This design set was built against an integrase zinc-binding domain-containing protein from Plakobranchidae; the sequence used may be only one domain of it. The binder was a minibinder, a small helical protein. Everything reported here, structures and outcomes alike, was computed, and nothing was measured at the bench.

Target sequence: MARQAIVNLPASSTKLQDIIACQKTDPELKEVRNYCSLGWPAFMPQNPLLQLYWDNQRYLTMVDDLLLYNDRIVIPREMRLEMLDKLHESHLGITKCRALAQTSIWWPNITSHIEEM

Starting design: SIKERLEKLKEKYKGNFDDFWFAAMKEGLKGDKKKRKKVMKDFDKYLDENKNASVEEAMDKLIELIVKAAQ

A model of the two together, with the target as the first chain:
């Protein structure tokens, strides 16, 4: 499952390593990665920026040092704008951009962010 | 002013930090990759040092950083 999401991402292994590195330094994703590896807290975290991830814990997993939402690569906050710019530059319509993103990458509210482009 | 526009976005996206962040970075630092990287780095540091910040506090900090970077 995660392997197919990686194959669909238009990036070399270097870019995948950049995503992994940024996941490790992202203030929220580094905690989510720890929860996936060590166990989720029994109660909703006090940090409000982690609450959405806690709500979605069933879909979040670690595979080969990469945080995934189902088979979609979780994109760190600092990479989201560049990723959206690249999707927009592909000259695909909104429908095709949404379909590509829904099979390859994820972050909270990504669908609305694609549609606001 | 840029601060006034960002405050309007804060009200529009009240309680939804991820939507606010996306809108604020686009509105405040449109097309300036170097300033965006600086703001993102400083903001991540703030979040690391303030893990229990409210959504409103995080929004206010981001506005401060964008305004400083835009000057």
């Amino acid at each position: 499952m995660a392997r197919q999401a990686i194959v669909n991402l238009p990036a070399s292994s270097t870019k995948l390593q950049d995503i992994i590195a940024c996941q490790k330094t992202d203030p929220e994703l580094k905690e989510v990665r720890n929860y996936c590896s060590l166990g989720w807290p029994a109660f909703m975290p006090q940090n409000p920026l982690l609450q959405l991830y806690w709500d979605n814990q069933r879909y979040l997993t670690m595979v080969d040092d990469l945080l995934l939402y189902n088979d979609r690569i979780v994109i760190p906050r600092e990479m989201r704008l560049e990723m959206l710019d690249k999707l927009h530059e592909s000259h695909l319509g909104i429908t095709k951009c949404r379909a590509l993103a829904q099979t390859s990458i994820w972050w909270p509210n990504i669908t609305s962010h694609i549609e606001e482009m | 002013s840029i601060k006034e526009r960002l405050e309007k976005l804060k009200e529009k996206y009240k309680g939804n930090f991820d939507d606010f962040w996306f809108a604020a970075m686009k509105e405040g630092l449109k097309g300036d990759k170097k300033k965006r990287k600086k703001v993102m780095k400083d903001f991540d540091k703030y979040l690391d040092e303030n893990k229990n910040a409210s959504v409103e506090e995080a929004m206010d900090k981001l506005i401060e950083l964008i305004v400083k970077a835009a000057q």

In its modelled pose, the starting design laid helix 2 and helix 3 against the target, with smaller contributions from the loops and helix 4. On helix 2, the binder's Phe17 packed on the target's Leu49, while Trp21, Phe22, Met25 and Lys26 gathered around the target's Leu81. Beside them, the binder's Asp18 formed a salt bridge with the target's Arg80, and Asp19 hydrogen-bonded to the target's Asn109 and His113. Helix 3 placed the binder's Leu47 against the target's Pro27 and Leu49, paired Asp48 with the target's Lys30, and set Asp44 close to the target's Glu78, which has the same charge. Each later design changed one or two residues of the current lead and was ranked against it, and only a favored design took over as lead.

The first design carried K51E, in the loop after helix 3. It was disfavored by the calculation, and Lys51 stayed. The binder's Lys51 had formed a salt bridge with the target's Glu31, and its backbone had hydrogen-bonded to the target's Asn47. With Glu51 the backbone bond remained but the salt bridge was gone, as was a hydrogen bond from the binder's Asn16 to the target's Asn109. A likely reason is charge: two acids cannot pair as a lysine and an acid do.

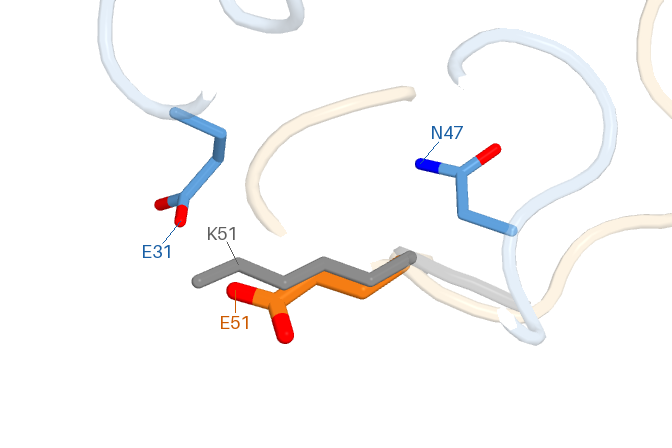
K51E, with the old side chain in gray, the new one in orange, and the target's Glu31 and Asn47 in blue. Dashes in these pictures mark polar contacts in a single prediction; some don't hold up in repeat predictions, and the text doesn't count them.

Next came D18E, on helix 2. The calculation favored this design, and it became the current lead. The binder's Asp18 had paired with the target's Arg80 and packed on Pro108. Glu18 kept both contacts and added a salt bridge with the target's Arg77, although it also came near the target's Glu28, a like charge. The longer acidic side chain probably helped by reaching both arginines.

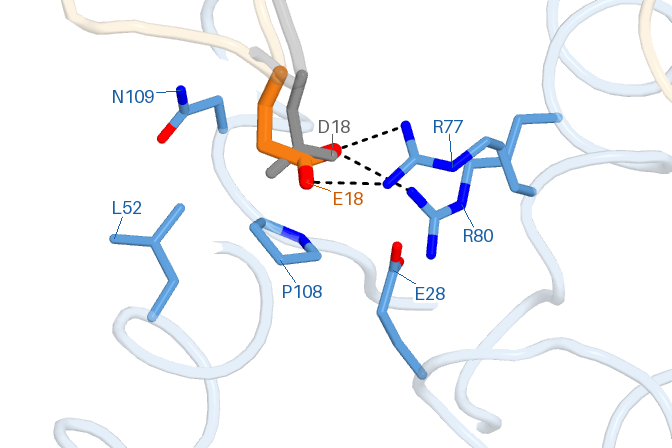
D18E on helix 2, shown with the target's Glu28, Leu52, Arg77, Arg80, Pro108 and Asn109.

F17V was then tried on helix 2, and the design was strongly disfavored by the calculation. Phe17 was kept. In the current lead, the binder's Phe17 packed on the target's Leu49 and Arg77; Val17 still touched Leu49 but no longer Arg77. Elsewhere, the binder's Asp44 gained a salt bridge with Arg77 but also came close to the target's Asp26, a like charge. The smaller side chain probably left part of the surface covered by phenylalanine unfilled.

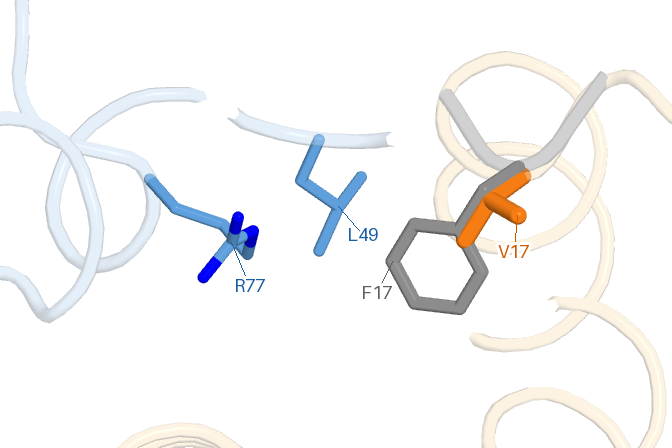
F17V on helix 2, shown with the target's Leu49 and Arg77.

The replacement in the following design was M25L, further along helix 2. The calculation neither favored nor disfavored it to any real degree, so the lead kept Met25. Both side chains packed on the target's Leu81, and with Leu25 the neighboring Lys26 of the binder packed there too. Methionine and leucine are both hydrophobic and similar in size, which fits the even result.

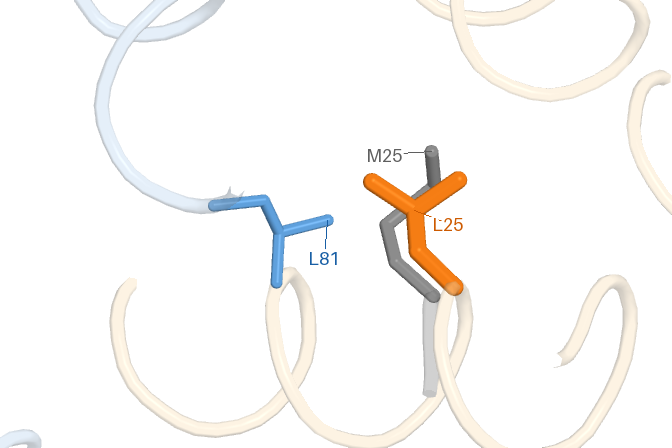
M25L on helix 2, shown with the target's Leu81.

E18A returned to the position of the earlier acid swap. This design was strongly disfavored by the calculation, and Glu18 remained in the lead. Glu18 had formed salt bridges with the target's Arg77 and Arg80 and packed on Pro108. For the alanine variant, the model gave no placement reliable enough to read contacts from. Still, alanine has no charge to offer the two arginines, which probably accounts for much of the drop.

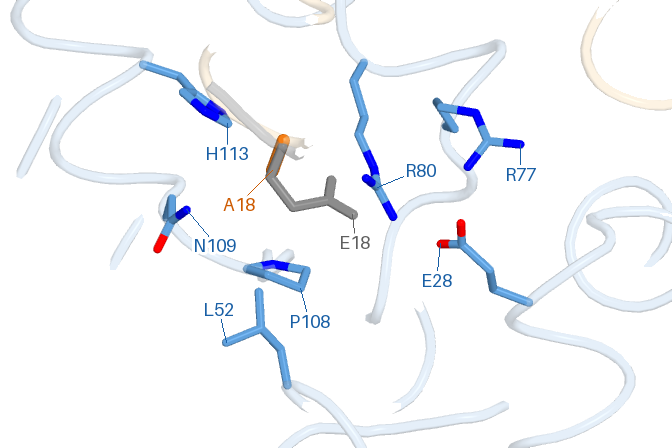
E18A on helix 2, shown with the target's Glu28, Leu52, Arg77, Arg80, Pro108, Asn109 and His113.

W21G/F22S changed two neighboring aromatic residues on helix 2. Strongly disfavored by the calculation, the pair was dropped. The binder's Trp21 had packed on the target's Arg77 and Leu81, and Phe22 on Leu81, Leu84 and His113. The variant's pose was too uncertain to show what replaced those contacts. The loss of two large hydrophobic side chains at once is a plausible cause, but the design does not show how much each one mattered.

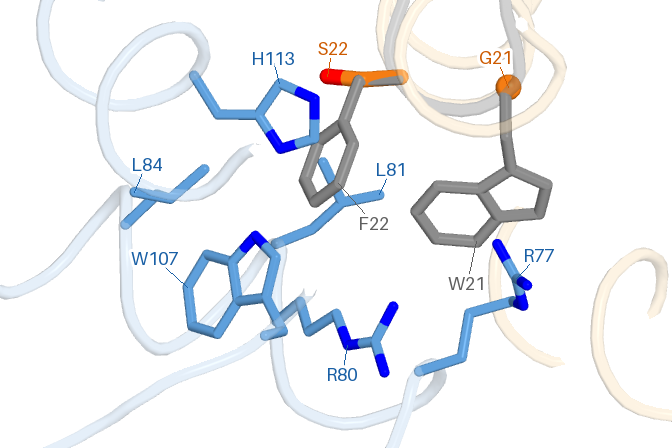
W21G/F22S laid onto the earlier design's pose, shown with the target's Arg77, Arg80, Leu81, Leu84, Trp107 and His113.

F17S put a small polar residue at position 17. The calculation strongly disfavored it, and Phe17 was retained. Ser17 made only slight contact with the target's Leu49 and none with Arg77. Other contacts shifted as well: the binder's Glu18 lost its salt bridge with Arg77 and Trp21 its packing on Leu81, while Lys33 gained a salt bridge with the target's Glu89. Serine is probably too small and too polar to replace phenylalanine against Leu49.

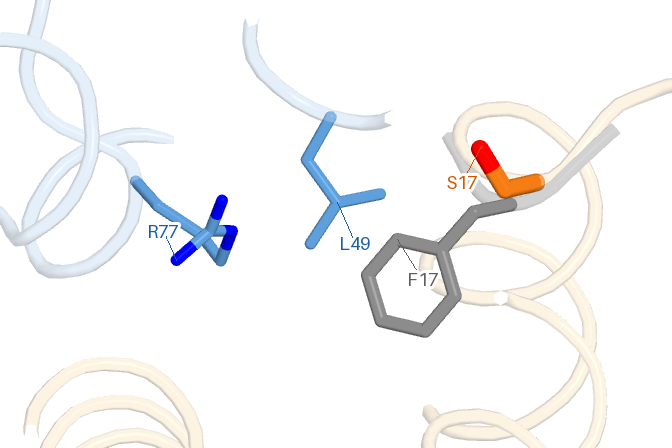
F17S on helix 2, shown with the target's Leu49 and Arg77.

In the next design the replacement was E18S. It too was strongly disfavored by the calculation, leaving Glu18 in place. The contacts at stake were the salt bridges with the target's Arg77 and Arg80 and the packing on Pro108, and no dependable pose was predicted for Ser18. Serine is polar but uncharged, so polarity alone was probably not enough opposite the arginines.

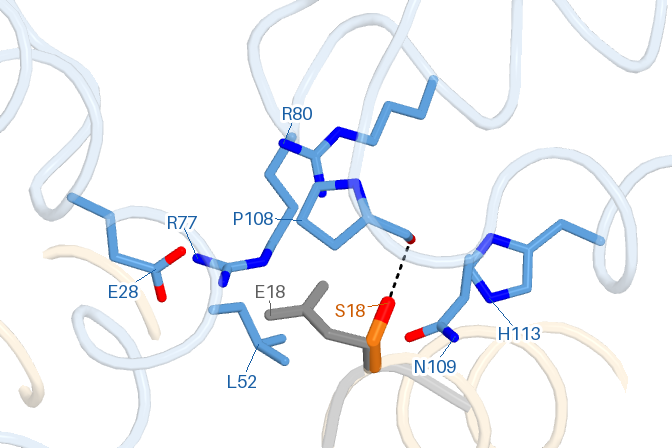
E18S on helix 2, shown with the target's Glu28, Leu52, Arg77, Arg80, Pro108, Asn109 and His113.

F17W tested a larger aromatic residue at position 17. The design was strongly disfavored by the calculation, and the lead did not change. Trp17 packed on the target's Leu49, as Phe17 had, but the contact with Arg77 was missing. Tryptophan is aromatic and hydrophobic, so its greater size is the likelier problem.

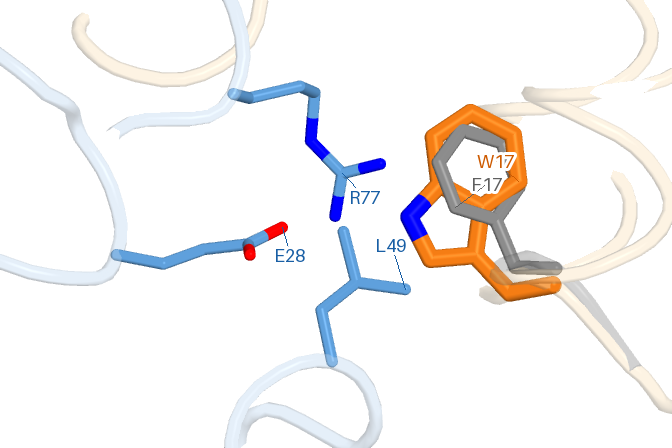
F17W on helix 2, shown with the target's Glu28, Leu49 and Arg77.

D48G moved to helix 3. This replacement was disfavored by the calculation, and Asp48 stayed. The binder's Asp48 had packed on the target's Pro27 and formed a salt bridge with Lys30. Gly48 lost the salt bridge and kept only a trace of contact with Pro27. Glycine has no side chain to carry a charge, which probably explains the result.

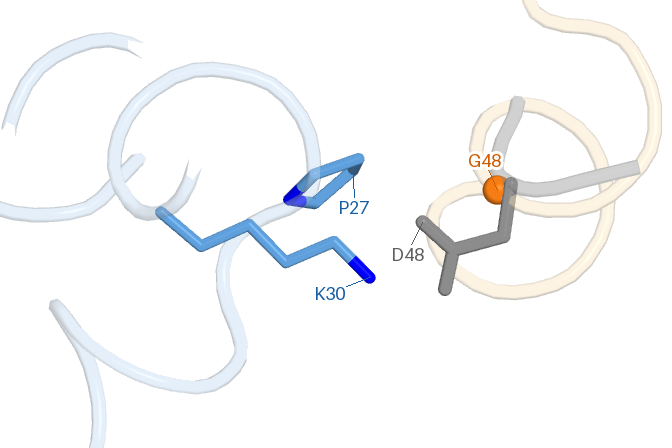
D48G on helix 3, shown with the target's Pro27 and Lys30.

M59Q altered a helix 4 residue that had no steady contact with the target. The calculation favored it, and Gln59 was carried forward in the new lead. Gln59 made no steady contact either, and the hydrogen bond from the binder's Asn16 to the target's Asn109 was lost. The contacts therefore do not explain the gain.

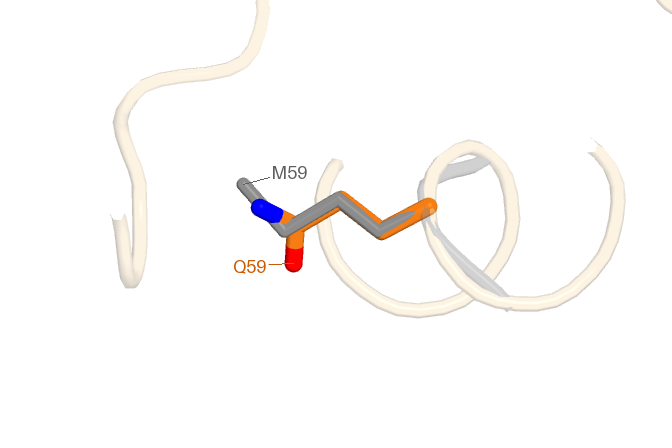
M59Q on helix 4, with no target residue close enough to be drawn.

E18D/M40K combined a return to aspartate on helix 2 with a new lysine on helix 3. The calculation strongly disfavored the pair, and neither replacement was kept. In the lead, the binder's Glu18 held the target's Arg77 and Arg80 and packed on Pro108, while Met40 packed on the target's Glu78. The variant's contacts could not be read with any assurance. Lysine might have been expected to suit a nearby glutamate, but the two changes came together and their effects cannot be separated.

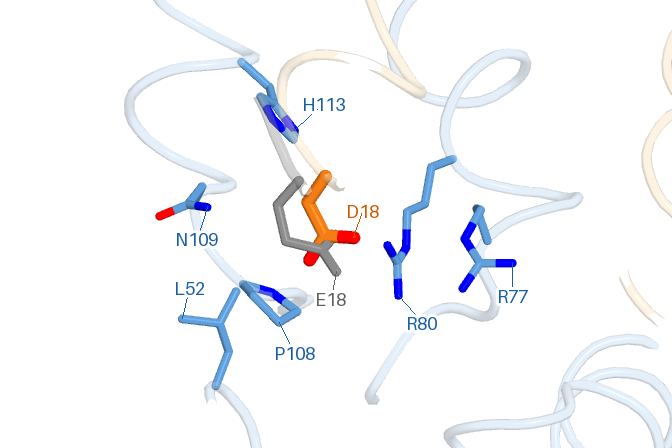
E18D from the E18D/M40K design, shown with the target's Leu52, Arg77, Arg80, Pro108, Asn109 and His113.

R36E/D44N changed two charged residues on helix 3. The design was favored by the calculation, and both replacements entered the lead. The binder's Arg36 had packed on the target's Leu81 and paired with Asp85; Glu36 kept the packing, and the binder's Lys33 now paired with Asp85. Asp44 had packed on the target's Pro27 near the like-charged Glu78, whereas Asn44 kept the packing and hydrogen-bonded to Glu78. Trp21 also packed on the target's Arg80, and Phe22 on Glu116. Removing a negative charge beside Glu78 may have helped, though the gain belongs to the pair and cannot be assigned to either residue.

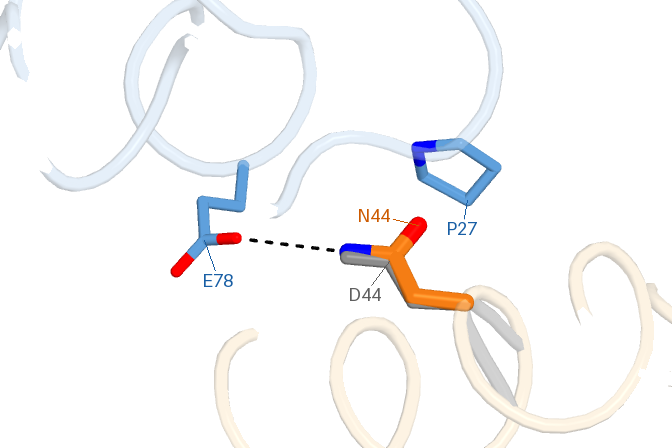
D44N from the R36E/D44N design, shown with the target's Pro27 and Glu78.

F22Y kept an aromatic ring on helix 2 and added a hydroxyl group. By the calculation it was on a par with the current lead, which kept Phe22. Tyr22 preserved the packing on the target's Leu81, Leu84, His113 and Glu116, and its side chain hydrogen-bonded to the backbone of His113. The retained ring probably explains why nothing was lost; the extra bond brought no clear predicted benefit.

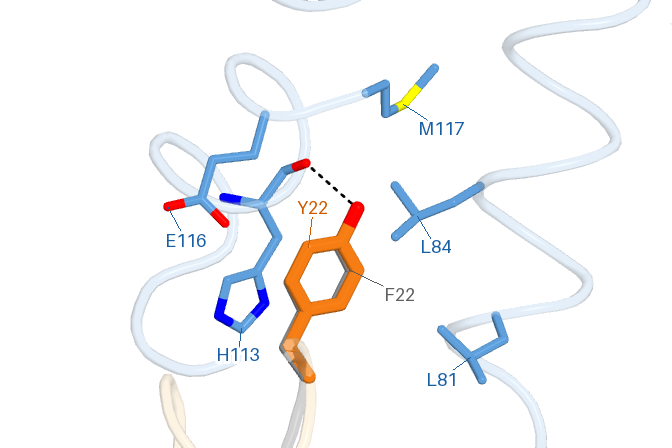
F22Y on helix 2, shown with the target's Leu81, Leu84, His113, Glu116 and Met117.

F22N/M40D replaced a hydrophobic residue on each of helices 2 and 3. The pair was strongly disfavored by the calculation and was not kept. The binder's Phe22 had packed on the target's Leu81, Leu84, His113 and Glu116, and Met40 on Arg77 and Glu78. No trustworthy arrangement was predicted for the variant. Asparagine is a poor hydrophobic match for the two leucines, and aspartate would bring a negative charge toward Glu78; either could have contributed.

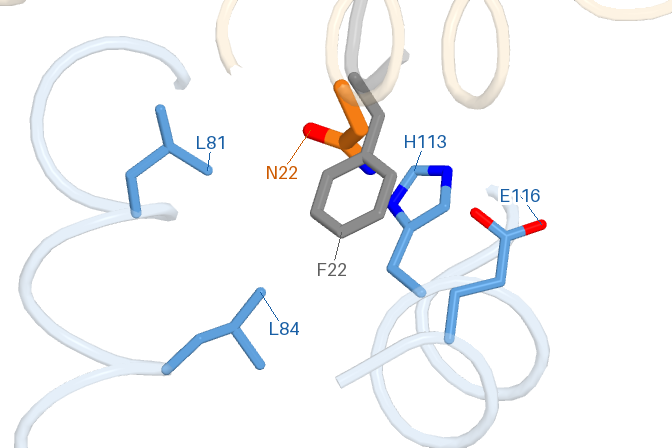
F22N from the F22N/M40D design, laid onto the earlier design's pose and shown with the target's Leu81, Leu84, His113 and Glu116.

L47H/S54N paired a change near the end of helix 3 with one in the following loop. The calculation strongly disfavored this design, so Leu47 and Ser54 stayed. His47 still packed on the target's Pro27 and Leu49, and it added contact with Glu28 and a hydrogen bond to Asn47. Residue 54 lay at the edge of the target's Pro48 before and after. The listed contacts do not account for the drop, though swapping a hydrophobic side chain for a polar one beside Pro27 and Leu49 may have cost something.

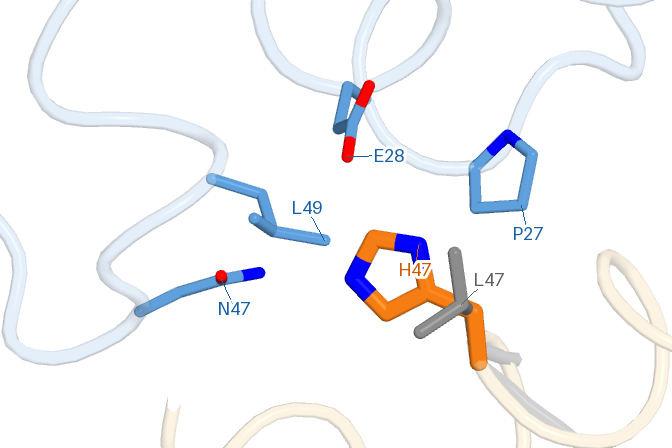
L47H from the L47H/S54N design, shown with the target's Pro27, Glu28, Asn47 and Leu49.

D19R/N44W changed one residue on helix 2 and one on helix 3. It was strongly disfavored by the calculation, and the lead kept Asp19 and Asn44. The binder's Asp19 had hydrogen-bonded to the target's Asn109 and His113, while Asn44 had packed on Pro27 and hydrogen-bonded to Glu78. The new contacts could not be judged from the predicted pose. The first replacement reversed a charge and the second added much bulk, and either or both may have been at fault.

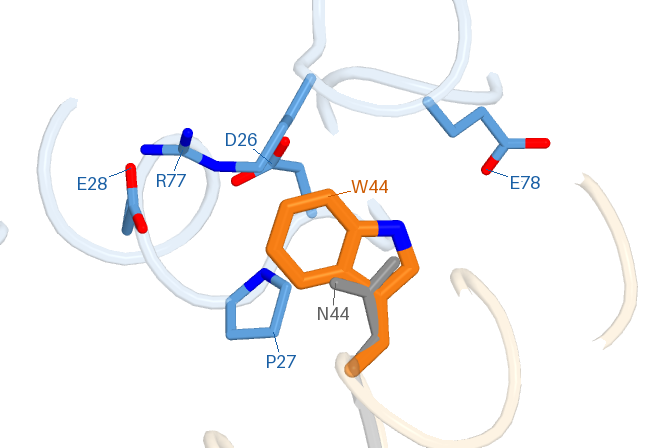
N44W from the D19R/N44W design, shown with the target's Asp26, Pro27, Glu28, Arg77 and Glu78.

E18L placed a hydrophobic residue at position 18. The calculation strongly disfavored it, and Glu18 was kept. In the lead, Glu18 packed on the target's Leu52 and Pro108 as well as pairing with Arg77 and Arg80. The model offered no firm position for Leu18. Leucine could in principle pack, but it cannot form salt bridges, so the missing charge is the probable reason.

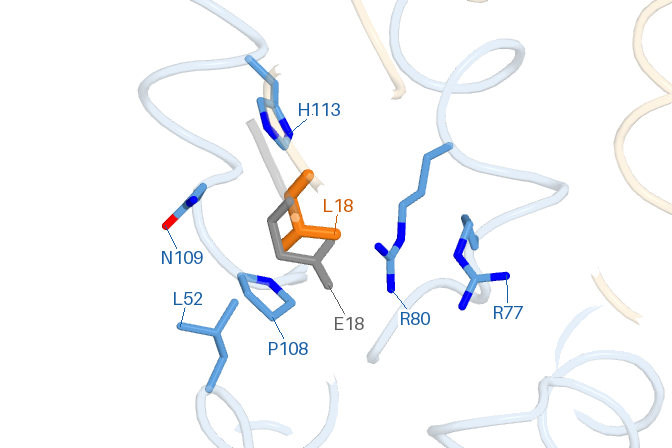
E18L on helix 2, shown with the target's Leu52, Arg77, Arg80, Pro108, Asn109 and His113.

The overall best was therefore the lead carrying D18E, M59Q and R36E/D44N, and the calculation strongly favored it over the starting design.

Final design: SIKERLEKLKEKYKGNFEDFWFAAMKEGLKGDKKKEKKVMKDFNKYLDENKNASVEEAQDKLIELIVKAAQ

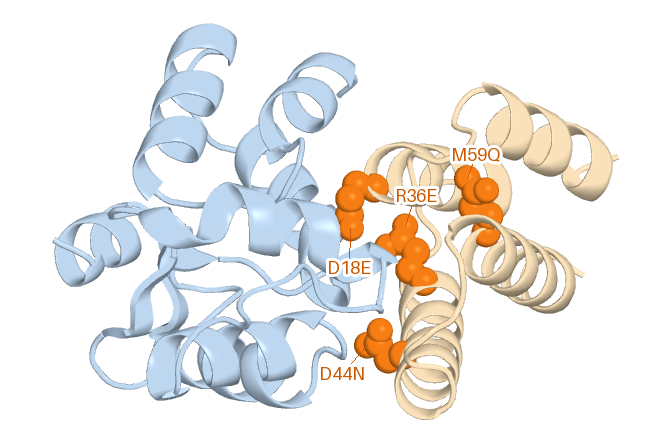
The whole final complex, with the target in pale blue, the binder in pale orange, and the side chains that differ from the start as orange spheres.

For this target, the predictions favored a binder whose helix 2 carries both a hydrophobic face and an acid. Position 17, against the target's Leu49 and Arg77, called for phenylalanine: valine and serine were probably too small, and tryptophan too large. Position 18, facing the target's Arg77 and Arg80, called for an acid, with glutamate favored over aspartate. Alanine, serine and leucine all fared badly there, so neither polarity nor hydrophobic bulk made up for the missing charge.

Around the target's Leu81 and Leu84, an aromatic residue suited position 22, where phenylalanine and tyrosine ranked alike. Small polar residues there are best avoided, although they were tried only alongside other changes. Trp21 is worth keeping on the same cautious terms, and position 25 accepted either methionine or leucine.

On helix 3, the predictions favored an acid at position 48, near the target's Lys30. Asparagine at position 44 looked suitable beside the target's Glu78, but it arrived together with Glu36, so its own share is unknown. Leu47, Met40 and Asp19 are sensible to keep, since every design that changed them did poorly, though each time with a second replacement. In the loop, lysine was preferred to glutamate at position 51, even though its salt bridge with the target's Glu31 was absent from the final pose. Gln59 was favored without touching the target, a reminder that contacts explain only part of a predicted ranking.